# Changing a minibinder against a bacterial aspartyl protease

The site on this bacterial aspartyl protease mixes hydrophobic side chains with charged and polar ones across helices and strands. A binder has to cover the greasy patches while leaving the polar groups either a partner or access to water.

Target sequence: MKMGRTTEKVKIANFGDQLKAAEGIIKHSDIRTAEVEAIVDTGATYLCLPPEVIQRLGLVFHTEVVVATANGYVTRRLYLGAKAEIQGRSTLVTVMENDLKTPPLIGYILLEELDFVVDAKTKKIIPNPVHEGKWVADLY

Starting minibinder, 63 residues: DDDDDDEMARYRFTVRNRRTGRVYPFRVRRTGRQIRALAKRLREQFDDQFISISMERIDGQQQ

None of these binders was made or assayed, and both the structures and the outcomes were computed. The starting design could not be placed on the target with confidence. Target residues are marked as such, and all others belong to the binder.

## 1. F26L

In terms of predicted binding, F26L was a step backward from the starting design. It replaced an aromatic ring on the second strand with a smaller aliphatic group. Neither design had a reliable pose to explain the loss.

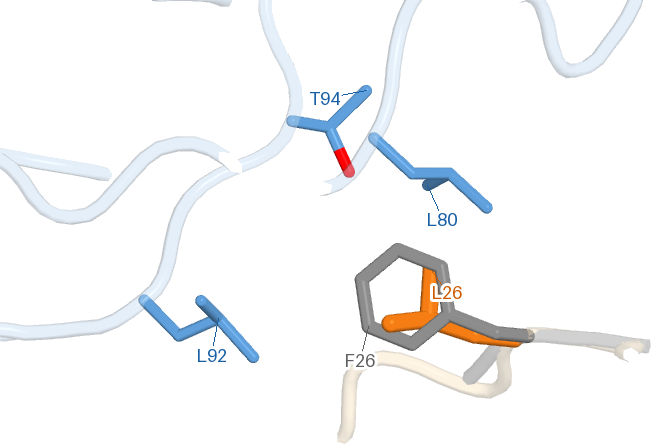
F26L, with the old binder laid onto the new pose, the old side chain gray, the new one orange, and target L80, L92 and T94 blue. Throughout, dashed lines are the polar contacts of just the one model drawn; the discussion ignores those that don't recur across predictions.

## 2. L38N

As far as binding the target went, L38N was predicted to be neutral and was not kept. A helix leucine became a polar amide, with the docking uncertain before and after.

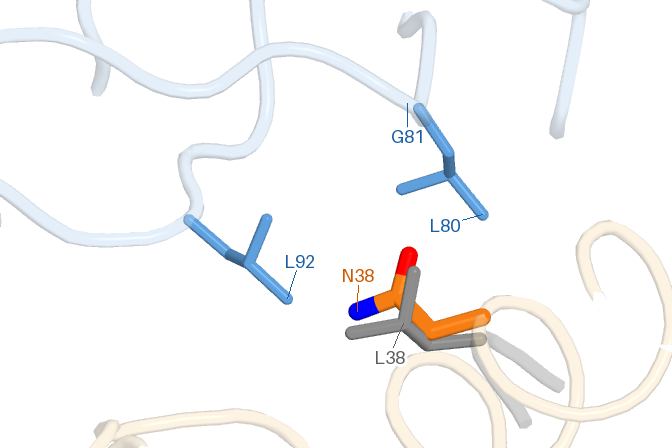
L38N beside target L80, G81 and L92.

## 3. V28A and Q45S

Judged against the starting design, the modelled hold of the V28A and Q45S variant was looser. Side chains were shortened on the second strand and the helix, respectively, but no dependable pose showed which mattered.

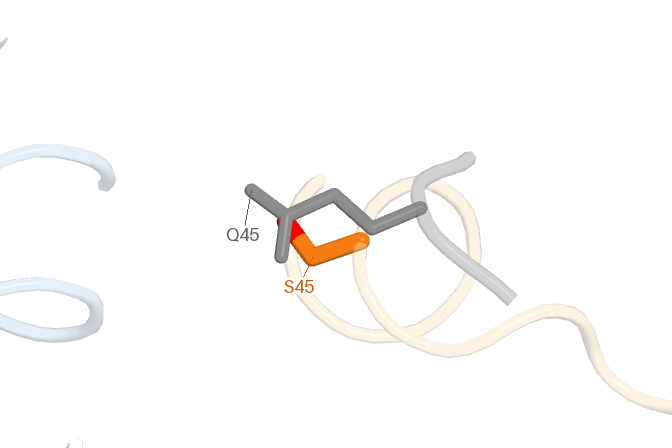
Q45S, with the old binder laid onto the new pose and no target residue close enough to draw.

## 4. V15K and R27H

In the V15K and R27H variant, predicted recognition of the target was poorer. The first strand gained a charge and the second lost an arginine. The binder's placement remained unresolved, as did the cause.

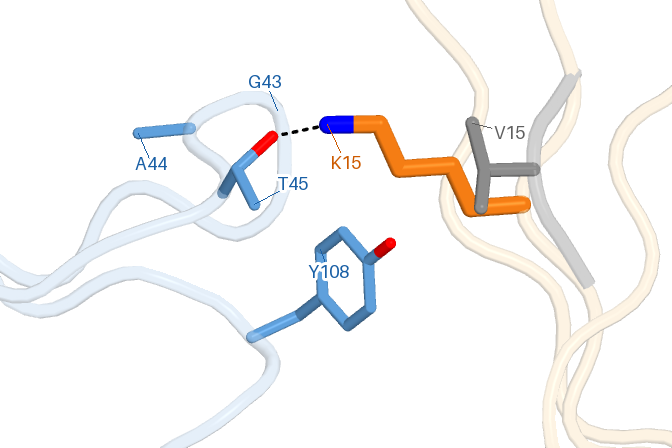
V15K near target G43, A44, T45 and Y108, with the old binder laid onto the new pose.

## 5. F26I

Variant F26I showed a loss in computed affinity, again without a trustworthy pose. Two aliphatic replacements had now fared worse than phenylalanine, suggesting a preference for a ring at this strand position.

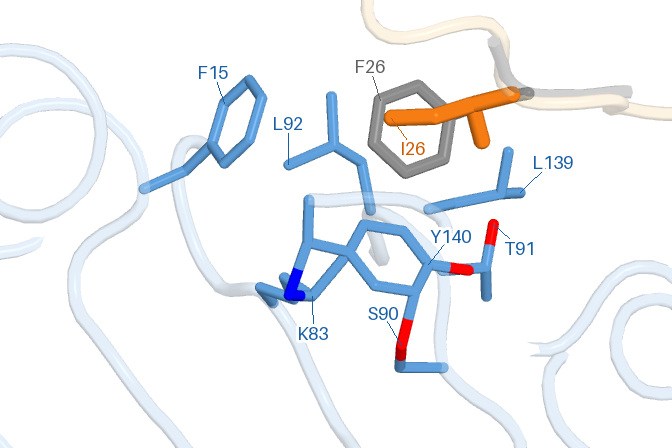
F26I among target F15, K83, S90, T91, L92, L139 and Y140.

## 6. N17S and Q34E

With N17S and Q34E, predicted affinity rose, and both were carried forward. The binder now took a well-defined pose. S17 on the first strand hydrogen-bonded to target E23, and E34 on the helix to target Y46. Pairing hydroxyls with carboxylates may have helped fix the orientation, although neither change was tested alone.

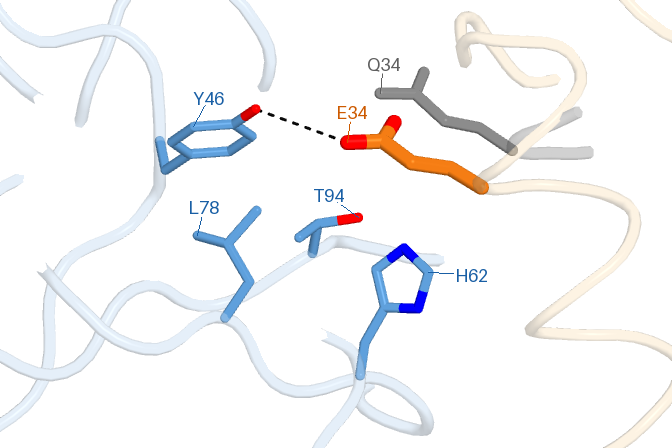
Q34E with target Y46, H62, L78 and T94.

## 7. Q62M

In terms of predicted binding, Q62M was neither a gain nor a loss relative to the best design so far, and was dropped. Neither the amide nor the thioether made lasting contact with the target from this terminal loop.

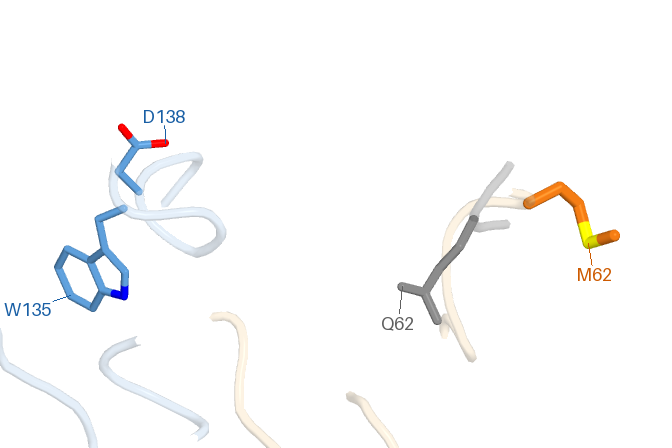
Q62M with target W135 and D138.

## 8. F26Y

For modelled binding, F26Y was beneficial and was kept. Tyrosine lay against target F15 and L92 as phenylalanine had, while R29 lost its backbone hydrogen bond to target E113. The added hydroxyl may suit the polar edge of this hydrophobic patch, but the contacts did not explain the gain.

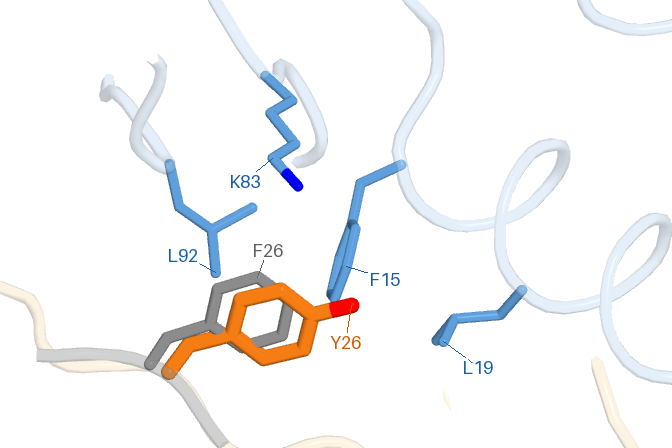
F26Y with target F15, L19, K83 and L92.

## 9. R33L

Judged against the best design so far, the R33L variant's predicted hold was neither firmer nor looser. The helix arginine had only grazed target H62, and leucine found no stable partner, so the position seemed peripheral. R33 stayed.

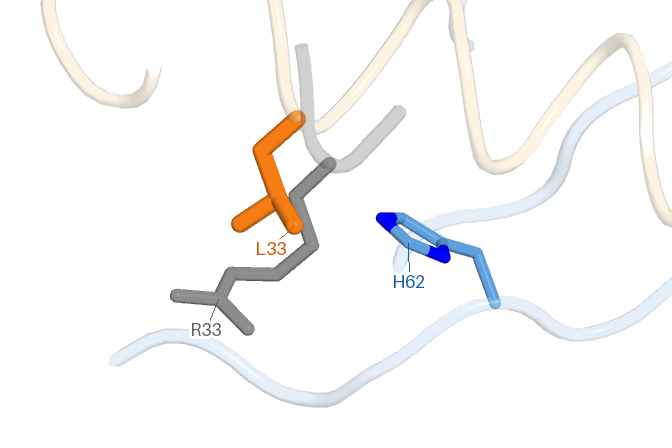
R33L beside target H62.

## 10. A9G and Y26F

In the A9G and Y26F variant, computed recognition was poorer. Position 9, on the first strand, made no persistent contact in either form. F26 still met target F15 and L92 and added target K83, and the R29 backbone bond to target E113 returned. These contacts did not account for the decline. Removing the hydroxyl was a plausible cause, given variant 8, though glycine could also have loosened the strand.

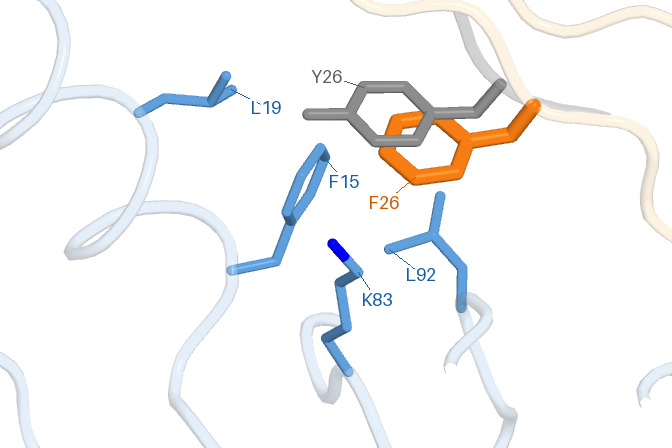
Y26F with target F15, L19, K83 and L92.

## 11. L38Y

Variant L38Y came out with a loss in predicted affinity. Leucine had rested on target L80. Tyrosine also reached target G81 and L92 and hydrogen-bonded to the backbone of target A82. Elsewhere, Y26 bonded to target K83 and the R29 backbone to target E113. The added contacts left the loss unexplained, though fitting a bulky ring beside the helix may have carried a cost.

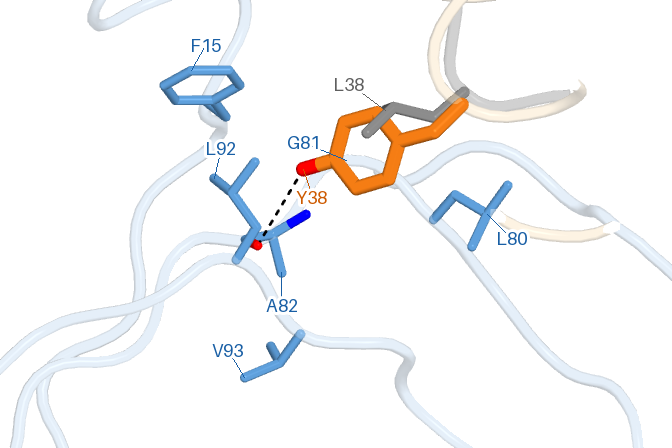
L38Y among target F15, L80, G81, A82, L92 and V93.

## 12. R12W and L42N

With R12W and L42N, expected affinity fell sharply, and the pose became uncertain. R12 on the first strand had lacked a regular partner, whereas L42 on the helix had packed against target F15 and L19. An amide would suit that greasy surface poorly, but the tryptophan may also have contributed.

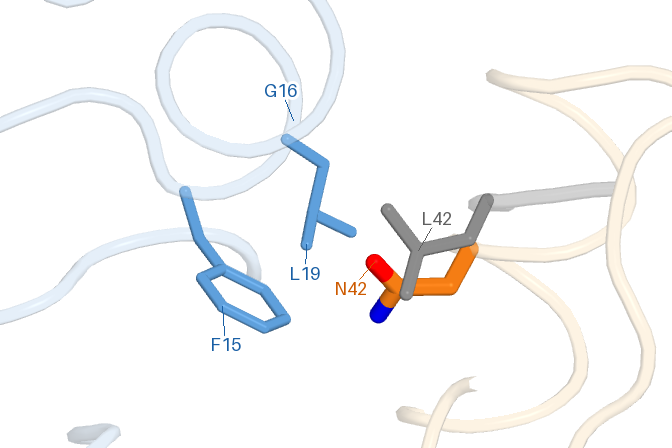
L42N with target F15, G16 and L19.

## 13. R22Q

In terms of predicted binding, R22Q was a large improvement over the best design so far and was adopted. The second-strand arginine had brushed target A22 and E23, while glutamine made no sustained contact. V15 now packed against target F15, Y26 hydrogen-bonded to target K83, and the R29 backbone bonded to target E113. T20 and Y24 gave up hydrogen bonds to target E23, and Y24 left target A22. The benefit thus seemed indirect, perhaps from the strands settling differently on the target.

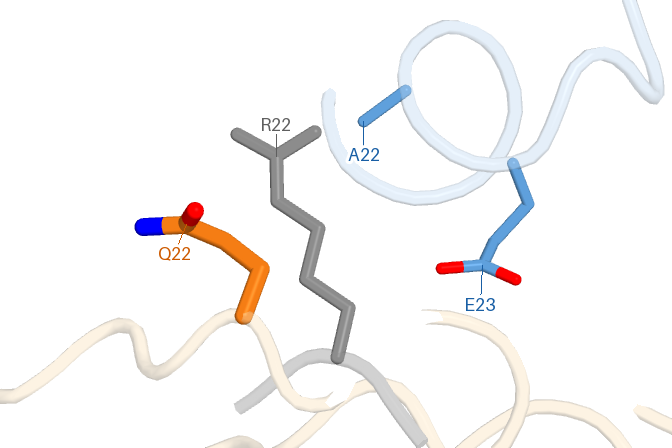
R22Q beside target A22 and E23.

## 14. Y24I

As far as modelled binding went, Y24I was detrimental. The second-strand tyrosine had covered target L19, which the shorter isoleucine apparently could not reach. New packing between I51 and target E23 did not appear to compensate.

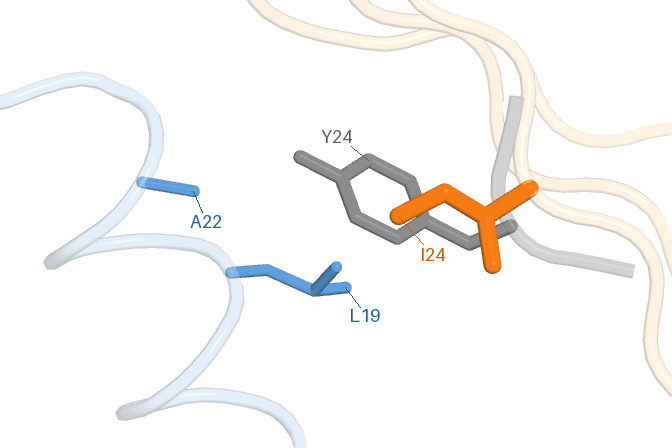
Y24I with target L19 and A22.

## 15. M8L and S17I

Against the best design so far, the M8L and S17I variant's predicted hold was looser. Loop position 8 kept its contact with target I109. Position 17 traded a hydrogen bond to target E23 for packing against target L19. Y26 also lost its bond and packing with target K83, and F50 left target I25. The missing serine hydroxyl was the likelier cause, but was not isolated.

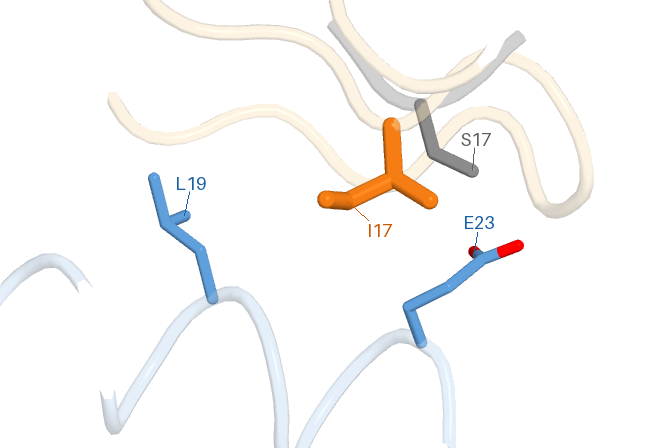
S17I with target L19 and E23.

## 16. P25A and F46V

In the P25A and F46V variant, predicted recognition was better, and both changes were retained. On the second strand, proline had leaned on target D138, whereas alanine only skimmed target Y140. On the helix, V46 kept phenylalanine's contacts with target L19 and K20 but exchanged target I25 for target G16. Q45 gained a hydrogen bond to target N14 and packing against target G16, and V28 met target E113. A smaller side chain may have let the helix approach, or removing proline may have relaxed the strand.

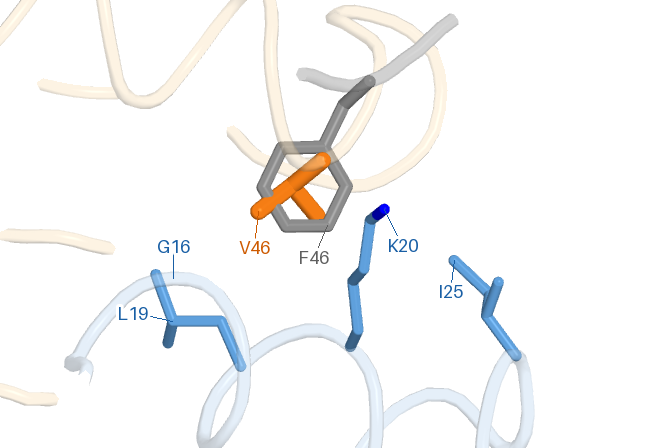
F46V with target G16, L19, K20 and I25.

## 17. Y24H and I51R

The Y24H and I51R variant showed a large loss in computed affinity. H24 gave up tyrosine's packing against target L19 and made only glancing contact with target L139. Third-strand position 51 stayed at the fringe of target L19. Both changes increased polarity around that leucine, which may have been costly, though their shares could not be separated.

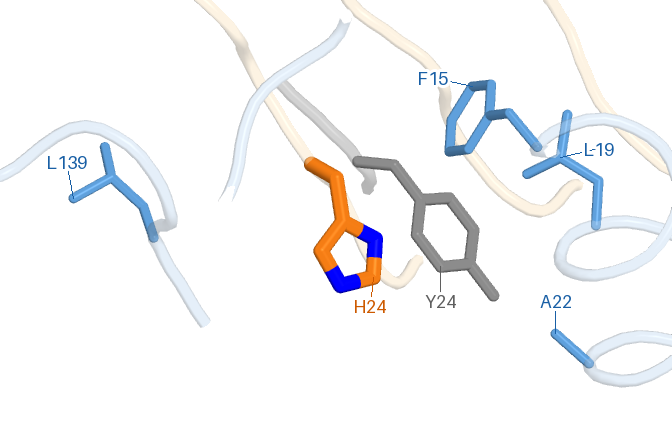
Y24H with target F15, L19, A22 and L139.

## 18. S17N and E34Q

With S17N and E34Q, predicted affinity fell steeply, and the binder no longer docked reliably. S17 had hydrogen-bonded to target E23, while E34 had by now bonded to and packed against target T94. This reversal of variant 6 suggested that the later gains still depended on one or both residues.

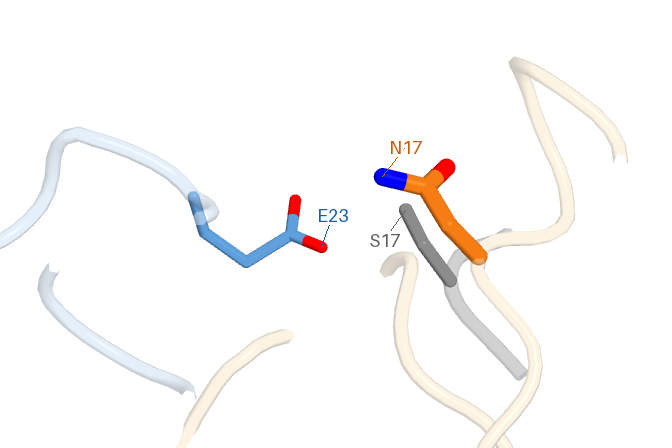
S17N beside target E23, with the variant laid onto the earlier design's pose.

## 19. F13H

In terms of predicted binding, F13H was a large step backward from the best design so far. The first-strand phenylalanine had packed against target L92, and with histidine no convincing pose remained. A smaller, polar ring probably matched that leucine poorly, and may also have weakened the binder's own core.

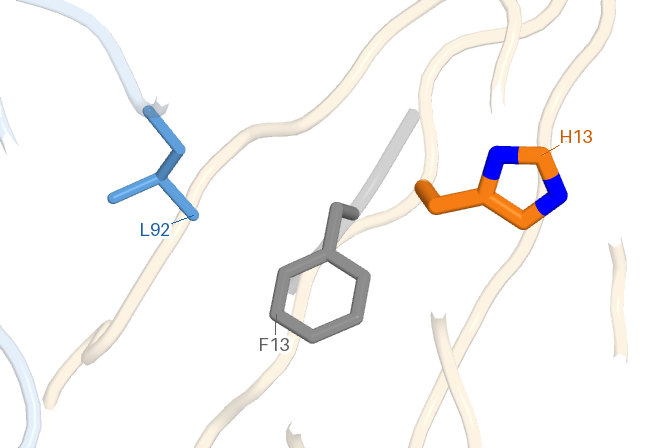
F13H beside target L92, with the variant laid onto the earlier design's pose.

## What the predictions favored

The best design overall was variant 16, carrying N17S, R22Q, P25A, F26Y, Q34E and F46V. It was predicted to bind far better than the start, through a confidently modelled interface.

Final sequence: DDDDDDEMARYRFTVRSRRTGQVYAYRVRRTGREIRALAKRLREQVDDQFISISMERIDGQQQ

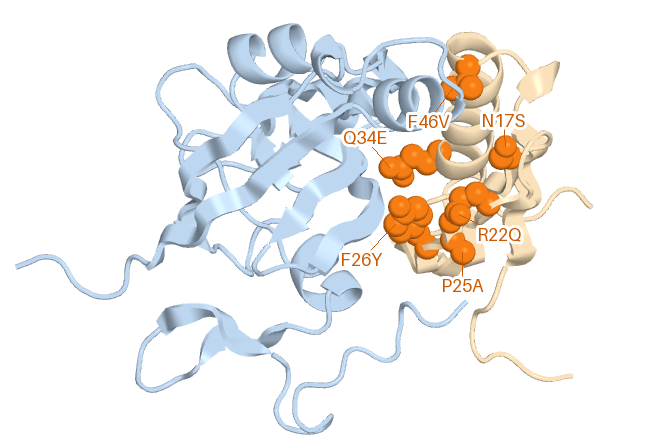
The final complex, with the target pale blue, the binder pale orange, and side chains that differ from the start as orange spheres.

The predictions favored hydrophobic cover for target F15, L19, L80 and L92. This came from aromatic F13, Y24 and Y26 and aliphatic V15, L38, L42 and V46. Tyrosine was the best residue tried at position 26, where it ultimately also bonded to target K83.

Around that center, they favored S17 and E34 together, bonding to target E23 and T94. The final model also had salt bridges from R19 to target E23 and from R29 to target E112, and hydrogen bonds from R30 to target L92 and T94 and from Q45 to target N14 and D17. No variant isolated these side chains. Glutamine was preferred to arginine at position 22, and A25 with V46 to the original pair.

The predictions argued against aliphatic residues at 24 or 26, histidine at 13 and tyrosine at 38. Less directly, paired changes cautioned against added polarity at 24, 42 or 51. Extra contacts alone did not ensure better predicted binding.